The surface this antibody covers lies on a transcriptional regulator from Methanobrevibacter. It runs across a short strand and neighbouring loops, with helices at its edges, and mixes hydrophobic side chains with exposed backbone. All structures and outcomes described here are computed rather than measured.

Target sequence: MISKEEKLSLAAYVITSTYREKALTVLNENGTMIPKYIAEKCHVRSNHISKTLKELKTHDLIVCINEEAHKGRVYQITPLGCEIISLIPTIKGKTRTELNDLGEVEMK

Starting Fv: VH: EVQLVESGGGLVQPGGSLRLSCAASGFTFSDNSMHWVRQAPGKGLEWVASINVEIDFTSYADSVKGRFTISADTSKNTAYLQMNSLRAEDTAVYYCARNETFRGGGVAGSGYIDYWGQGTLVTVSS VL: DIQMTQSPSSLSASVGDRVTITCRASQSIGTYLAWYQQKPGKAPKLLIYSASNLQSGVPSRFSGSRSGTDFTLTISSLQPEDFATYYCQQALNYLTFTFGQGTKVEIK

Folding the sequences together gives this model.
């Protein structure tokens, strides 16, 4: 179980990248999706979405439920991802410097 | 108009097998996930299995894993549930259900089930 | 697995009453919660998706709300046709969908 401070750091990590924030938000609002539709909903190119999904997955904010698939990998938000989304409003007023500091301190 | 019509239910002895069918119409079968949800007499709803053939996706409840197999034939717009090694606790009405999945938006992005069939009764009894 | 604890298991109310049914998730599920209505001898019908969004054709007397992991279905003015059993369902974990045990609503 991670601390409240670590969760705030994850929230900052998410919003300091437009791609991470868009992708996590899309999955939170739209459910279980494949990368093609995530990219479409985010209005980003597919190669950017792949890197972004890997970053979110590395931090357990999302999960791929069929890792073995050659195509049609399906992603969903985790309970932690849902919690992080709910924390974003509490840090939206911080400056870019404050967010970078917060994200750096809690990211291993 | 979306329609889901289940068939294949009946009386079967413990240890036996049965295959349920769900004939679907009124929607693009390949854009949807198909589900089986069961309800034992006087009890609540229990999800059983899901399939989406476009992305080679299947999943099963722990209670049926290894005994039940979900499949689909897109040329016939039909989903199937092969039930093996049946037990008395498998006695239920089995509903076929669907949702549009993996495209996002509204009910289409997750496991919200917006269309249900009428159900078919499976009774597992000596 | 994410467990859904629904309460009460049954209730009786008069036409015109305000009725509240609650559902609690064992983990954070964000807004991934649906409510279904099932009348005797019939298949369930989707009422509410994403915790608070009314499905098309559902009367406005039905509403849903969320506070953390607690979810509420409210019928603002109970009608005779609302005699039914109501189920919540978590839709976050696509691999292990779970339903609450149901709440039977009886009209006095």
């Amino acid at each position: 179980m991670i601390s409240k401070e670590e969760k705030l750091s994850l929230a900052a990590y998410v919003i300091t990248s437009t791609y991470r924030e868009k992708a996590l938000t899309v999955l939170n609002e739209n459910g279980t999706m494949i990368p093609k539709y995530i990219a479409e909903k985010c209005h980003v190119r597919s190669n950017h979405i792949s890197k972004t999904l890997k970053e979110l997955k590395t931090h357990d904010l999302i999960v791929c439920i069929n890792e073995e698939a050659h195509k049609g990998r399906v992603y969903q938000i985790t309970p932690l991802g849902c919690e992080i989304i709910s924390l974003i409003p509490t840090i939206k007023g911080k400056t870019r410097t404050e967010l970078n500091d917060l994200g750096e301190v809690e990211m291993k | 108009e979306v329609q889901l019509v289940e068939s294949g239910g009946g009386l079967v002895q413990p240890g036996g097998s049965l295959r349920l069918s769900c004939a679907a119409s009124g929607f693009t079968f390949s854009d949807n996930s198909m589900h089986w949800v069961r309800q034992a007499p006087g009890k609540g709803l229990e999800w059983v299995a899901s399939i989406n053939v476009e992305i080679d996706f299947t999943s099963y409840a722990d209670s049926v894993k290894g005994r039940f197999t979900i499949s689909a034939d897109t040329s016939k717009n039909t989903a199937y549930l092969q039930m093996n090694s049946l037990r008395a606790e498998d006695t239920a009405v089995y509903y076929c259900a669907r949702n549009e999945t993996f495209r996002g938006g509204g009910v289409a992005g997750s496991g919200y089930i917006d269309y249900w069939g009428q159900g078919t009764l499976v009774t597992v009894s000596s | 697995d994410i467990q859904m604890t629904q309460s009460p298991s049954s209730l009786s109310a008069s036409v015109g009453d305000r009725v509240t049914i609650t559902c609690r998730a064992s983990q954070s599920i964000g807004t991934y919660l649906a409510w279904y209505q099932q009348k005797p001898g019939k298949a369930p019908k989707l009422l509410i998706y994403s915790a608070s969004n009314l499905q098309s054709g559902v009367p406005s007397r039905f509403s849903g709300s969320r506070s953390g992991t607690d979810f509420t279905l409210t019928i603002s003015s109970l009608q005779p046709e609302d005699f039914a059993t109501y189920y919540c369902q978590q839709a976050l974990n696509y691999l292990t969908f779970t339903f609450g045990q149901g709440t039977k609503v009886e009209i006095k």

Numbering is sequential along each chain. H: and L: mark the binder's heavy and light chains, and target residues carry no prefix.

At the start, CDR-H2 lies against Ile65, Gly72 and Val74, while CDR-H3 reaches Asn30, Thr32, Tyr37 and Val74. CDR-L1 spans the helices bearing Asn28 and Pro79, and CDR-L3 follows the strand at Gln76 and Ile77.

## Round 1: H:V107W and L:N93D

The variant with H:V107W and L:N93D looks like a far better binder than the starting design in the prediction. H:Val107 has no lasting contact, whereas the much larger tryptophan reaches Thr32 and Val74. The pose shifts, and H:Phe102 gives up those same residues. L:Asp93 keeps the asparagine's hydrogen bond to Gln76. Burial of the indole is a plausible source of the gain, though this round does not separate the mutations. Both are carried forward.

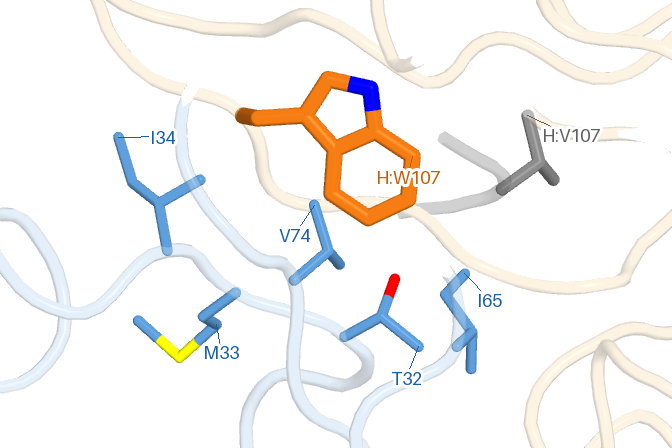
H:V107W near Thr32, Ile34 and Val74, with the old binder overlaid on the new pose, the old side chain gray, the new one orange and target residues blue. In every panel, a dashed line is a polar contact in that particular model; a bond that most other predictions lack is treated as absent in the text.

## Round 2: H:A108P, L:Q27H and L:S28V

Together, H:A108P, L:Q27H and L:S28V are expected to weaken binding greatly. Beforehand, H:Ala108 rests on Tyr37, L:Gln27 on Pro79, and L:Ser28 on Pro79, Cys82 and Glu83. The variant cannot be placed reliably, so its contacts are unknown. Proline may distort CDR-H3, or branched valine may crowd the helix.

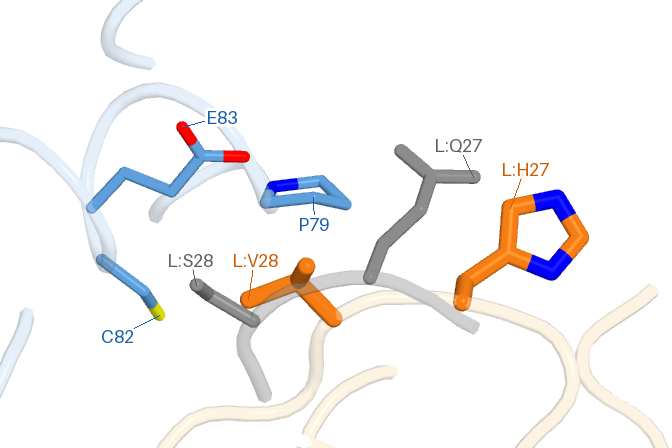
L:S28V and L:Q27H beside Pro79, Cys82 and Glu83.

## Round 3: H:F57L and L:Y32H

Given H:F57L and L:Y32H, the variant is expected to surpass the running best in binding the target. H:Leu57 only grazes Ile65, where phenylalanine lay snugly. L:Tyr32 hydrogen-bonds to the backbone of Leu27, Asn28 and Gly31, while histidine retains just the bond to Asn28. These sparser contacts do not explain the improvement. Both mutations are kept.

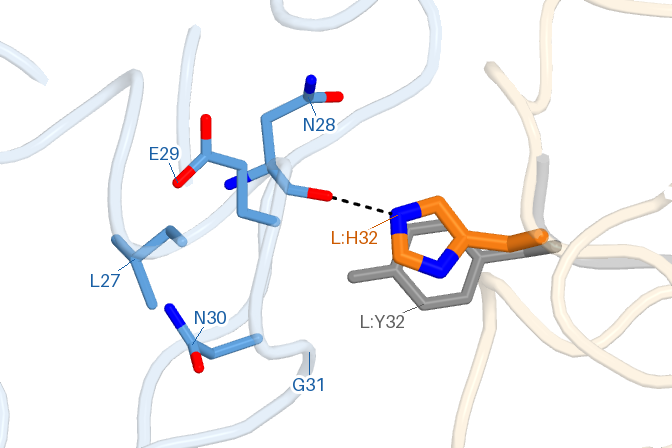
L:Y32H beside the target segment from Leu27 to Gly31.

## Round 4: H:D56Y and L:H32Y

The binder with H:D56Y and L:H32Y is predicted to be a much weaker hit than the running best. L:Tyr32 regains its former contacts, but H:Tyr56 loses the aspartate's light touch on Ala69, His70 and Lys71. The hydrogen bonds from H:Ile55 to Asn66 and from L:Asp93 to Gln76 also disappear. Restoring contacts in one place evidently need not help the whole interface.

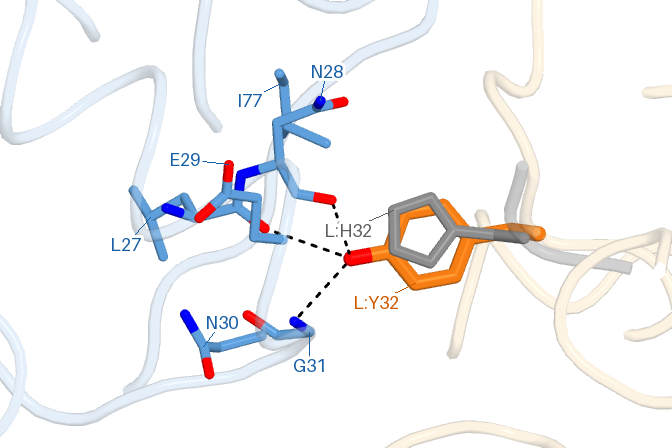
L:H32Y with Leu27, Asn28, Gly31 and Ile77.

## Round 5: H:D56E and L:D93P

Modelled binding strength for the variant with H:D56E and L:D93P seems lower than for the running best. H:Glu56 loses touch with the loop around His70. L:Pro93 leans on Gln76, but its ring cannot supply the aspartate's hydrogen bond. That loss may matter, as may the lapse in packing of H:Trp107 against Thr32 and L:Leu92 against Cys82.

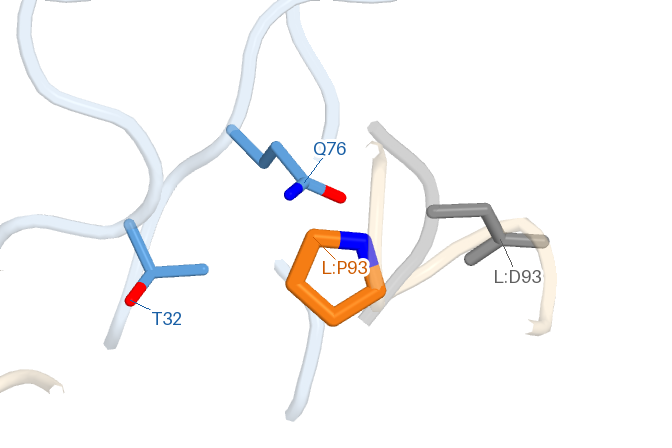
L:D93P with Thr32 and Gln76.

## Round 6: H:E54I

H:E54I is expected to leave binding about as it is. H:Glu54 merely brushes Lys71, and isoleucine finds no regular partner. Opposite charges that meet so loosely probably contribute little. The glutamate stays.

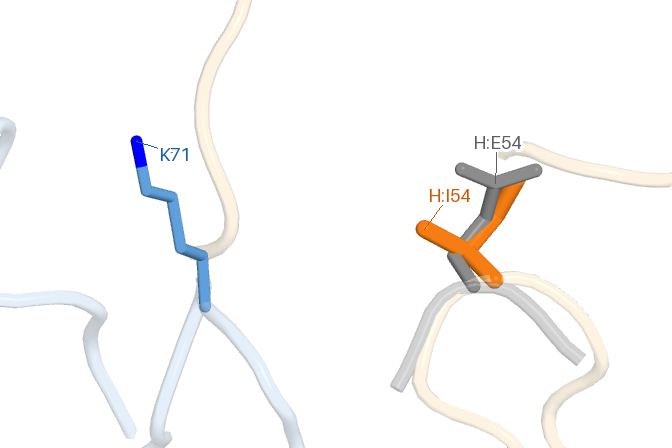
H:E54I near Lys71.

## Round 7: H:E54K, H:G106A and L:L92H

Given H:E54K, H:G106A and L:L92H, the variant is expected to fall far short of the running best. No dependable pose emerges. In the running best, H:Glu54 skims Lys71, H:Gly106 skims Ile34 and Tyr37, and L:Leu92 sits against Pro79 and Cys82. Polar histidine may suit that hydrophobic patch poorly, although repulsion between lysines or a stiffer CDR-H3 could also contribute.

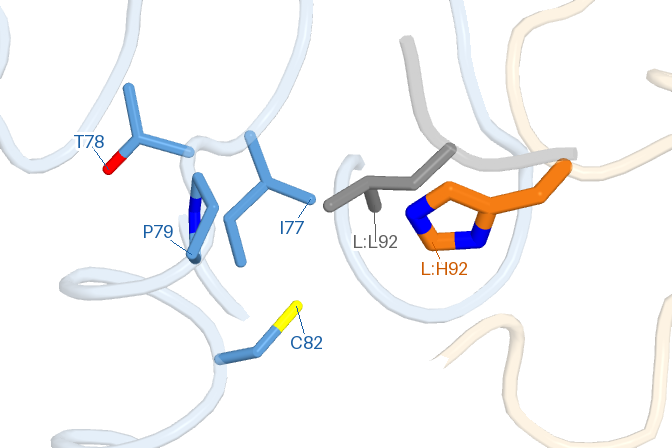
L:L92H with Ile77, Thr78, Pro79 and Cys82.

## Round 8: H:W107E

With H:W107E alone, the binder is a weaker predicted hit than the running best. H:Trp107 covers Thr32, Ile34 and Val74, and its backbone hydrogen-bonds to that of Ile34. Glutamate holds none of these contacts, and the backbone pairing of H:Gly109 with Thr32 is lost as well. This isolated change suggests that the largely nonpolar patch favors a broad ring over a carboxylate, which is costly to remove from water.

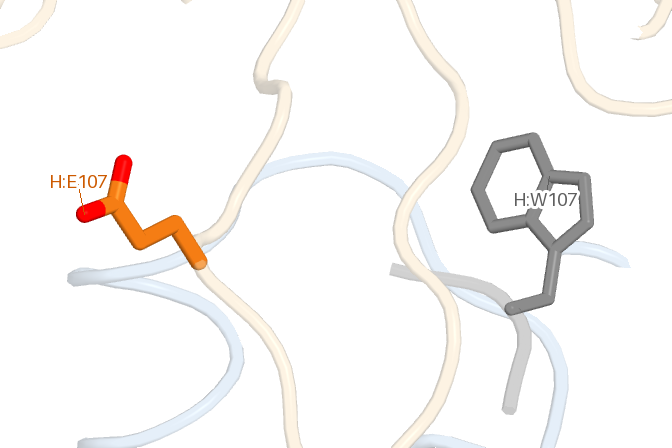
H:W107E, with the old binder overlaid on the new pose and no target residue near enough to draw.

## Round 9: H:D56N and L:S28N

Computed binding strength with H:D56N and L:S28N seems level with the running best. L:Asn28 lies against Cys82 and Glu83, where serine met Pro79 and Glu83. H:Asn56 loses the faint contact around His70, and H:Ile55 its bond to Asn66, while H:Leu57 and L:Tyr94 gain packing. Gains and losses may cancel, and neither mutation is kept.

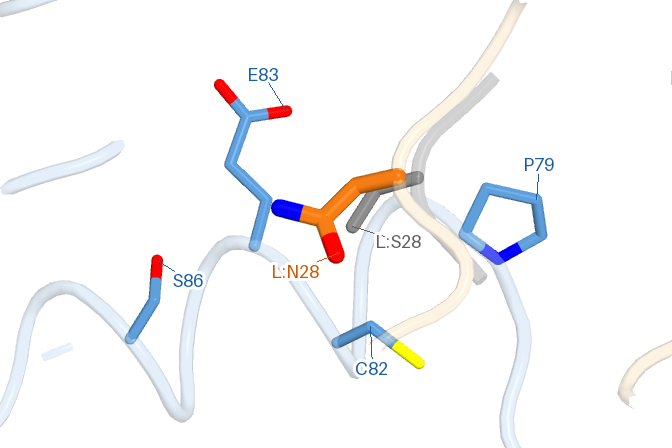
L:S28N beside Pro79, Cys82, Glu83 and Ser86.

## Round 10: L:L95T

In the model, the L:L95T variant looks like a better binder than the running best. Threonine contacts Ile65 as leucine did, and H:Leu57 now settles against Ile65 too. The shorter side chain in CDR-L3 may let the chains share this residue more comfortably. The mutation is carried forward.

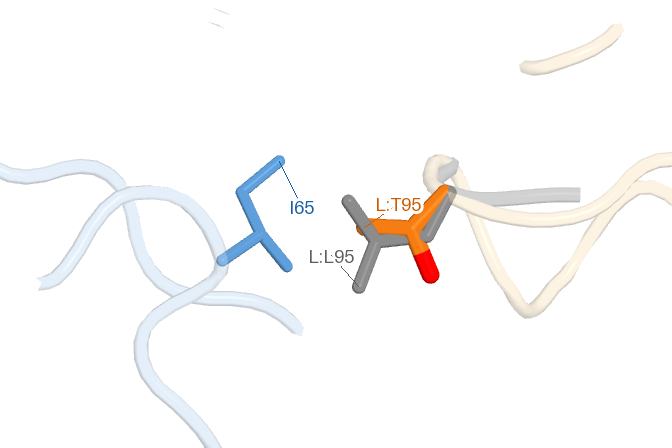
L:L95T beside Ile65.

## Round 11: H:N99S, H:G109L and L:G30S

The combination of H:N99S, H:G109L and L:G30S is expected to improve binding. H:Leu109 preserves the glycine's backbone pairing with Thr32 and adds side-chain packing there. L:Gly30 scarcely reaches Cys82, whereas serine rests on it and hydrogen-bonds to Asn28. Neither H:Asn99 nor its replacement engages the target steadily. Elsewhere, H:Trp107 gains packing against Met33 and Ile34. Filling space beside the former glycines plausibly helps, though no mutation is isolated. All three are kept.

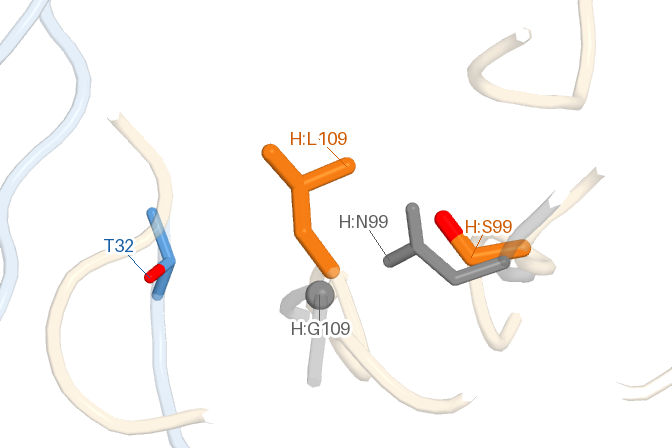
H:G109L and H:N99S, shown with Thr32.

## Round 12: L:S28K and L:L92I

Given L:S28K and L:L92I, binding is expected to fall far below that of the running best. L:Lys28 trades the serine's contact with Pro79 for packing against Glu83 and a hydrogen bond to Ser86. L:Leu92 spans Ile77, Pro79 and Cys82, but isoleucine reaches only Ile77, and L:Ser30 also leaves Cys82. Branching nearer the backbone may spoil the fit despite similar hydrophobicity, though the lysine could share responsibility.

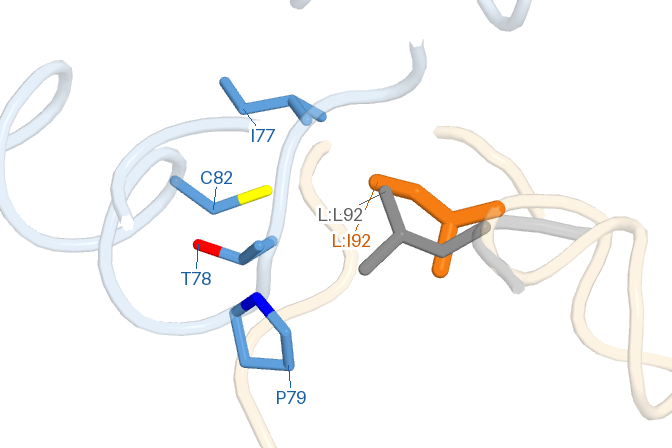
L:L92I with Ile77, Pro79 and Cys82.

## Round 13: H:D56N, H:G105K and H:L109Y

The binder with H:D56N, H:G105K and H:L109Y is predicted to be a comparable hit to the running best. H:Tyr109 keeps the leucine's backbone bond and packing at Thr32 and extends to Val74, so a larger residue appears to fit. H:Asn56 relinquishes Ala69 and Lys71, and H:Lys105 loses the glycine's slight contact with Lys41. None of the mutations is retained.

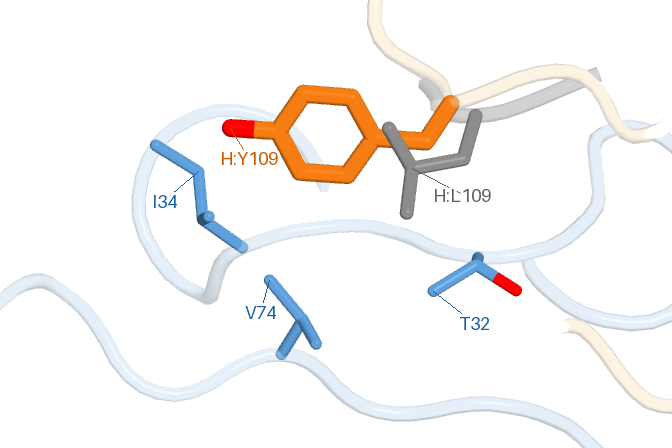
H:L109Y with Thr32, Ile34 and Val74.

## Round 14: H:L57I, H:G106R and L:L92N

Predicted binding strength with H:L57I, H:G106R and L:L92N is far lower than for the running best. Beforehand, H:Leu57 meets Ile65, H:Gly106 grazes Tyr37, and L:Leu92 covers Ile77, Pro79 and Cys82. The new pose is too uncertain to interpret. An amide may be a poor match for the leucine's nonpolar site, and arginine may not fit where glycine did.

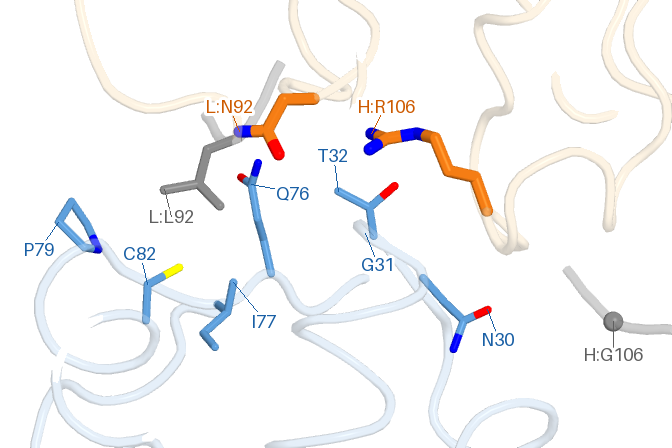
L:L92N and H:G106R, shown with Asn30, Thr32, Ile77, Pro79 and Cys82.

## Round 15: H:W107T, L:H32S and L:D93N

As modelled, the variant with H:W107T, L:H32S and L:D93N looks like a far worse binder than the running best, and it has no trustworthy pose. Threonine is probably too small to replace the indole across Met33, Ile34, Tyr37 and Val74, and serine may not reach the Asn28 backbone as histidine does. L:Asn93 bonds to Gln76 in the starting design, as aspartate does now, but its share of the loss is unknown.

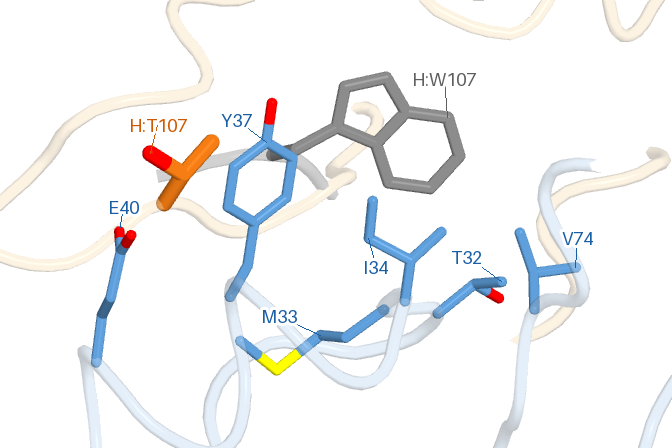
H:W107T with Met33, Ile34, Tyr37 and Val74.

## Round 16: H:I55E and L:L92I

H:I55E with L:L92I is expected to weaken binding sharply. H:Ile55 lies on Val74 and makes a backbone hydrogen bond to Asn66, while L:Leu92 bridges strand and helix. The variant's placement is unresolved. A charge beside Val74 could be unfavorable, and L:Ile92 may again miss Pro79 and Cys82.

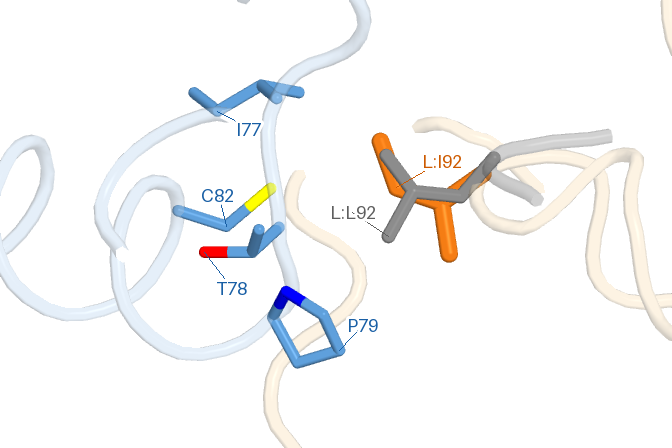
L:L92I beside Ile77, Thr78, Pro79 and Cys82.

## Round 17: L:T95N

Given L:T95N, the variant is expected to roughly equal the running best in binding the target. Asparagine maintains the contact with Ile65, and L:Tyr94 joins it there, while H:Val53 and H:Asp56 lose their hold on Lys71. Either small polar residue seems acceptable, and threonine stays.

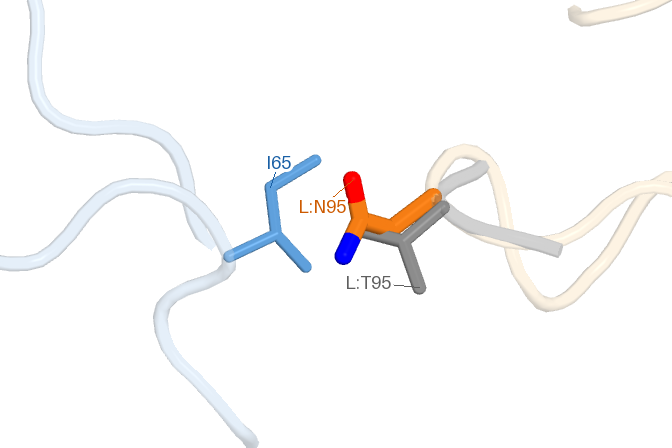
L:T95N beside Ile65.

## The resulting design

The overall best is the design from round 11, which is predicted to bind far better than the start. It carries H:F57L, H:N99S, H:V107W, H:G109L, L:G30S, L:Y32H, L:N93D and L:L95T.

Final Fv: VH: EVQLVESGGGLVQPGGSLRLSCAASGFTFSDNSMHWVRQAPGKGLEWVASINVEIDLTSYADSVKGRFTISADTSKNTAYLQMNSLRAEDTAVYYCARSETFRGGGWALSGYIDYWGQGTLVTVSS VL: DIQMTQSPSSLSASVGDRVTITCRASQSISTHLAWYQQKPGKAPKLLIYSASNLQSGVPSRFSGSRSGTDFTLTISSLQPEDFATYYCQQALDYTTFTFGQGTKVEIK

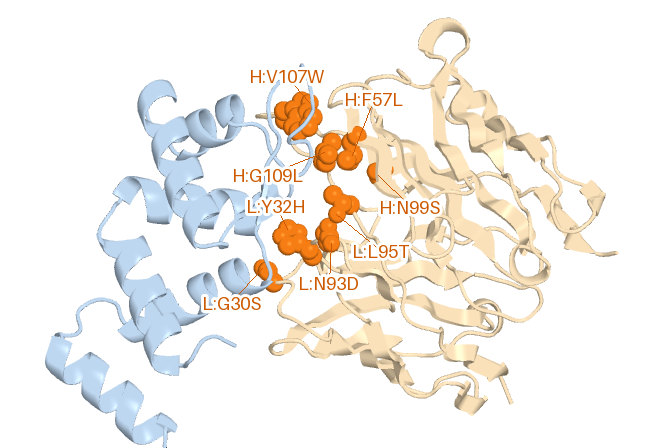
The final complex, with the target pale blue, the binder pale orange and side chains that differ from the start as orange spheres.

## What the target favors

The predictions favor a hydrophobic anchor on each chain. H:Trp107 lays a broad aromatic ring over Met33, Ile34, Tyr37 and Val74, and it outperforms glutamate in a direct comparison. L:Leu92 bridges Ile77, Pro79 and Cys82. Every variant that replaces it, even with isoleucine, fares far worse, although each carries other mutations too.

Around these anchors, the favored design makes hydrogen bonds from L:Ser30 and L:His32 to Asn28, and from L:Asp93 and the L:Tyr94 backbone to Gln76. H:Leu109 pairs its backbone with Thr32, with apparent room for tyrosine. Aliphatic H:Ile55 and H:Leu57 meet Val74 and Ile65 respectively. Also at Ile65, small polar L:Thr95 is preferred to leucine, and asparagine does about as well. H:Glu54 tolerates isoleucine without predicted gain or loss.

The predictions argue against putting a carboxylate in place of H:Trp107. Less certainly, because the mutations come in groups, they disfavor shrinking that residue, changing the shape or polarity of L:Leu92, charging H:Ile55, enlarging H:Asp56 beyond asparagine, and putting proline in place of H:Ala108 or L:Asp93.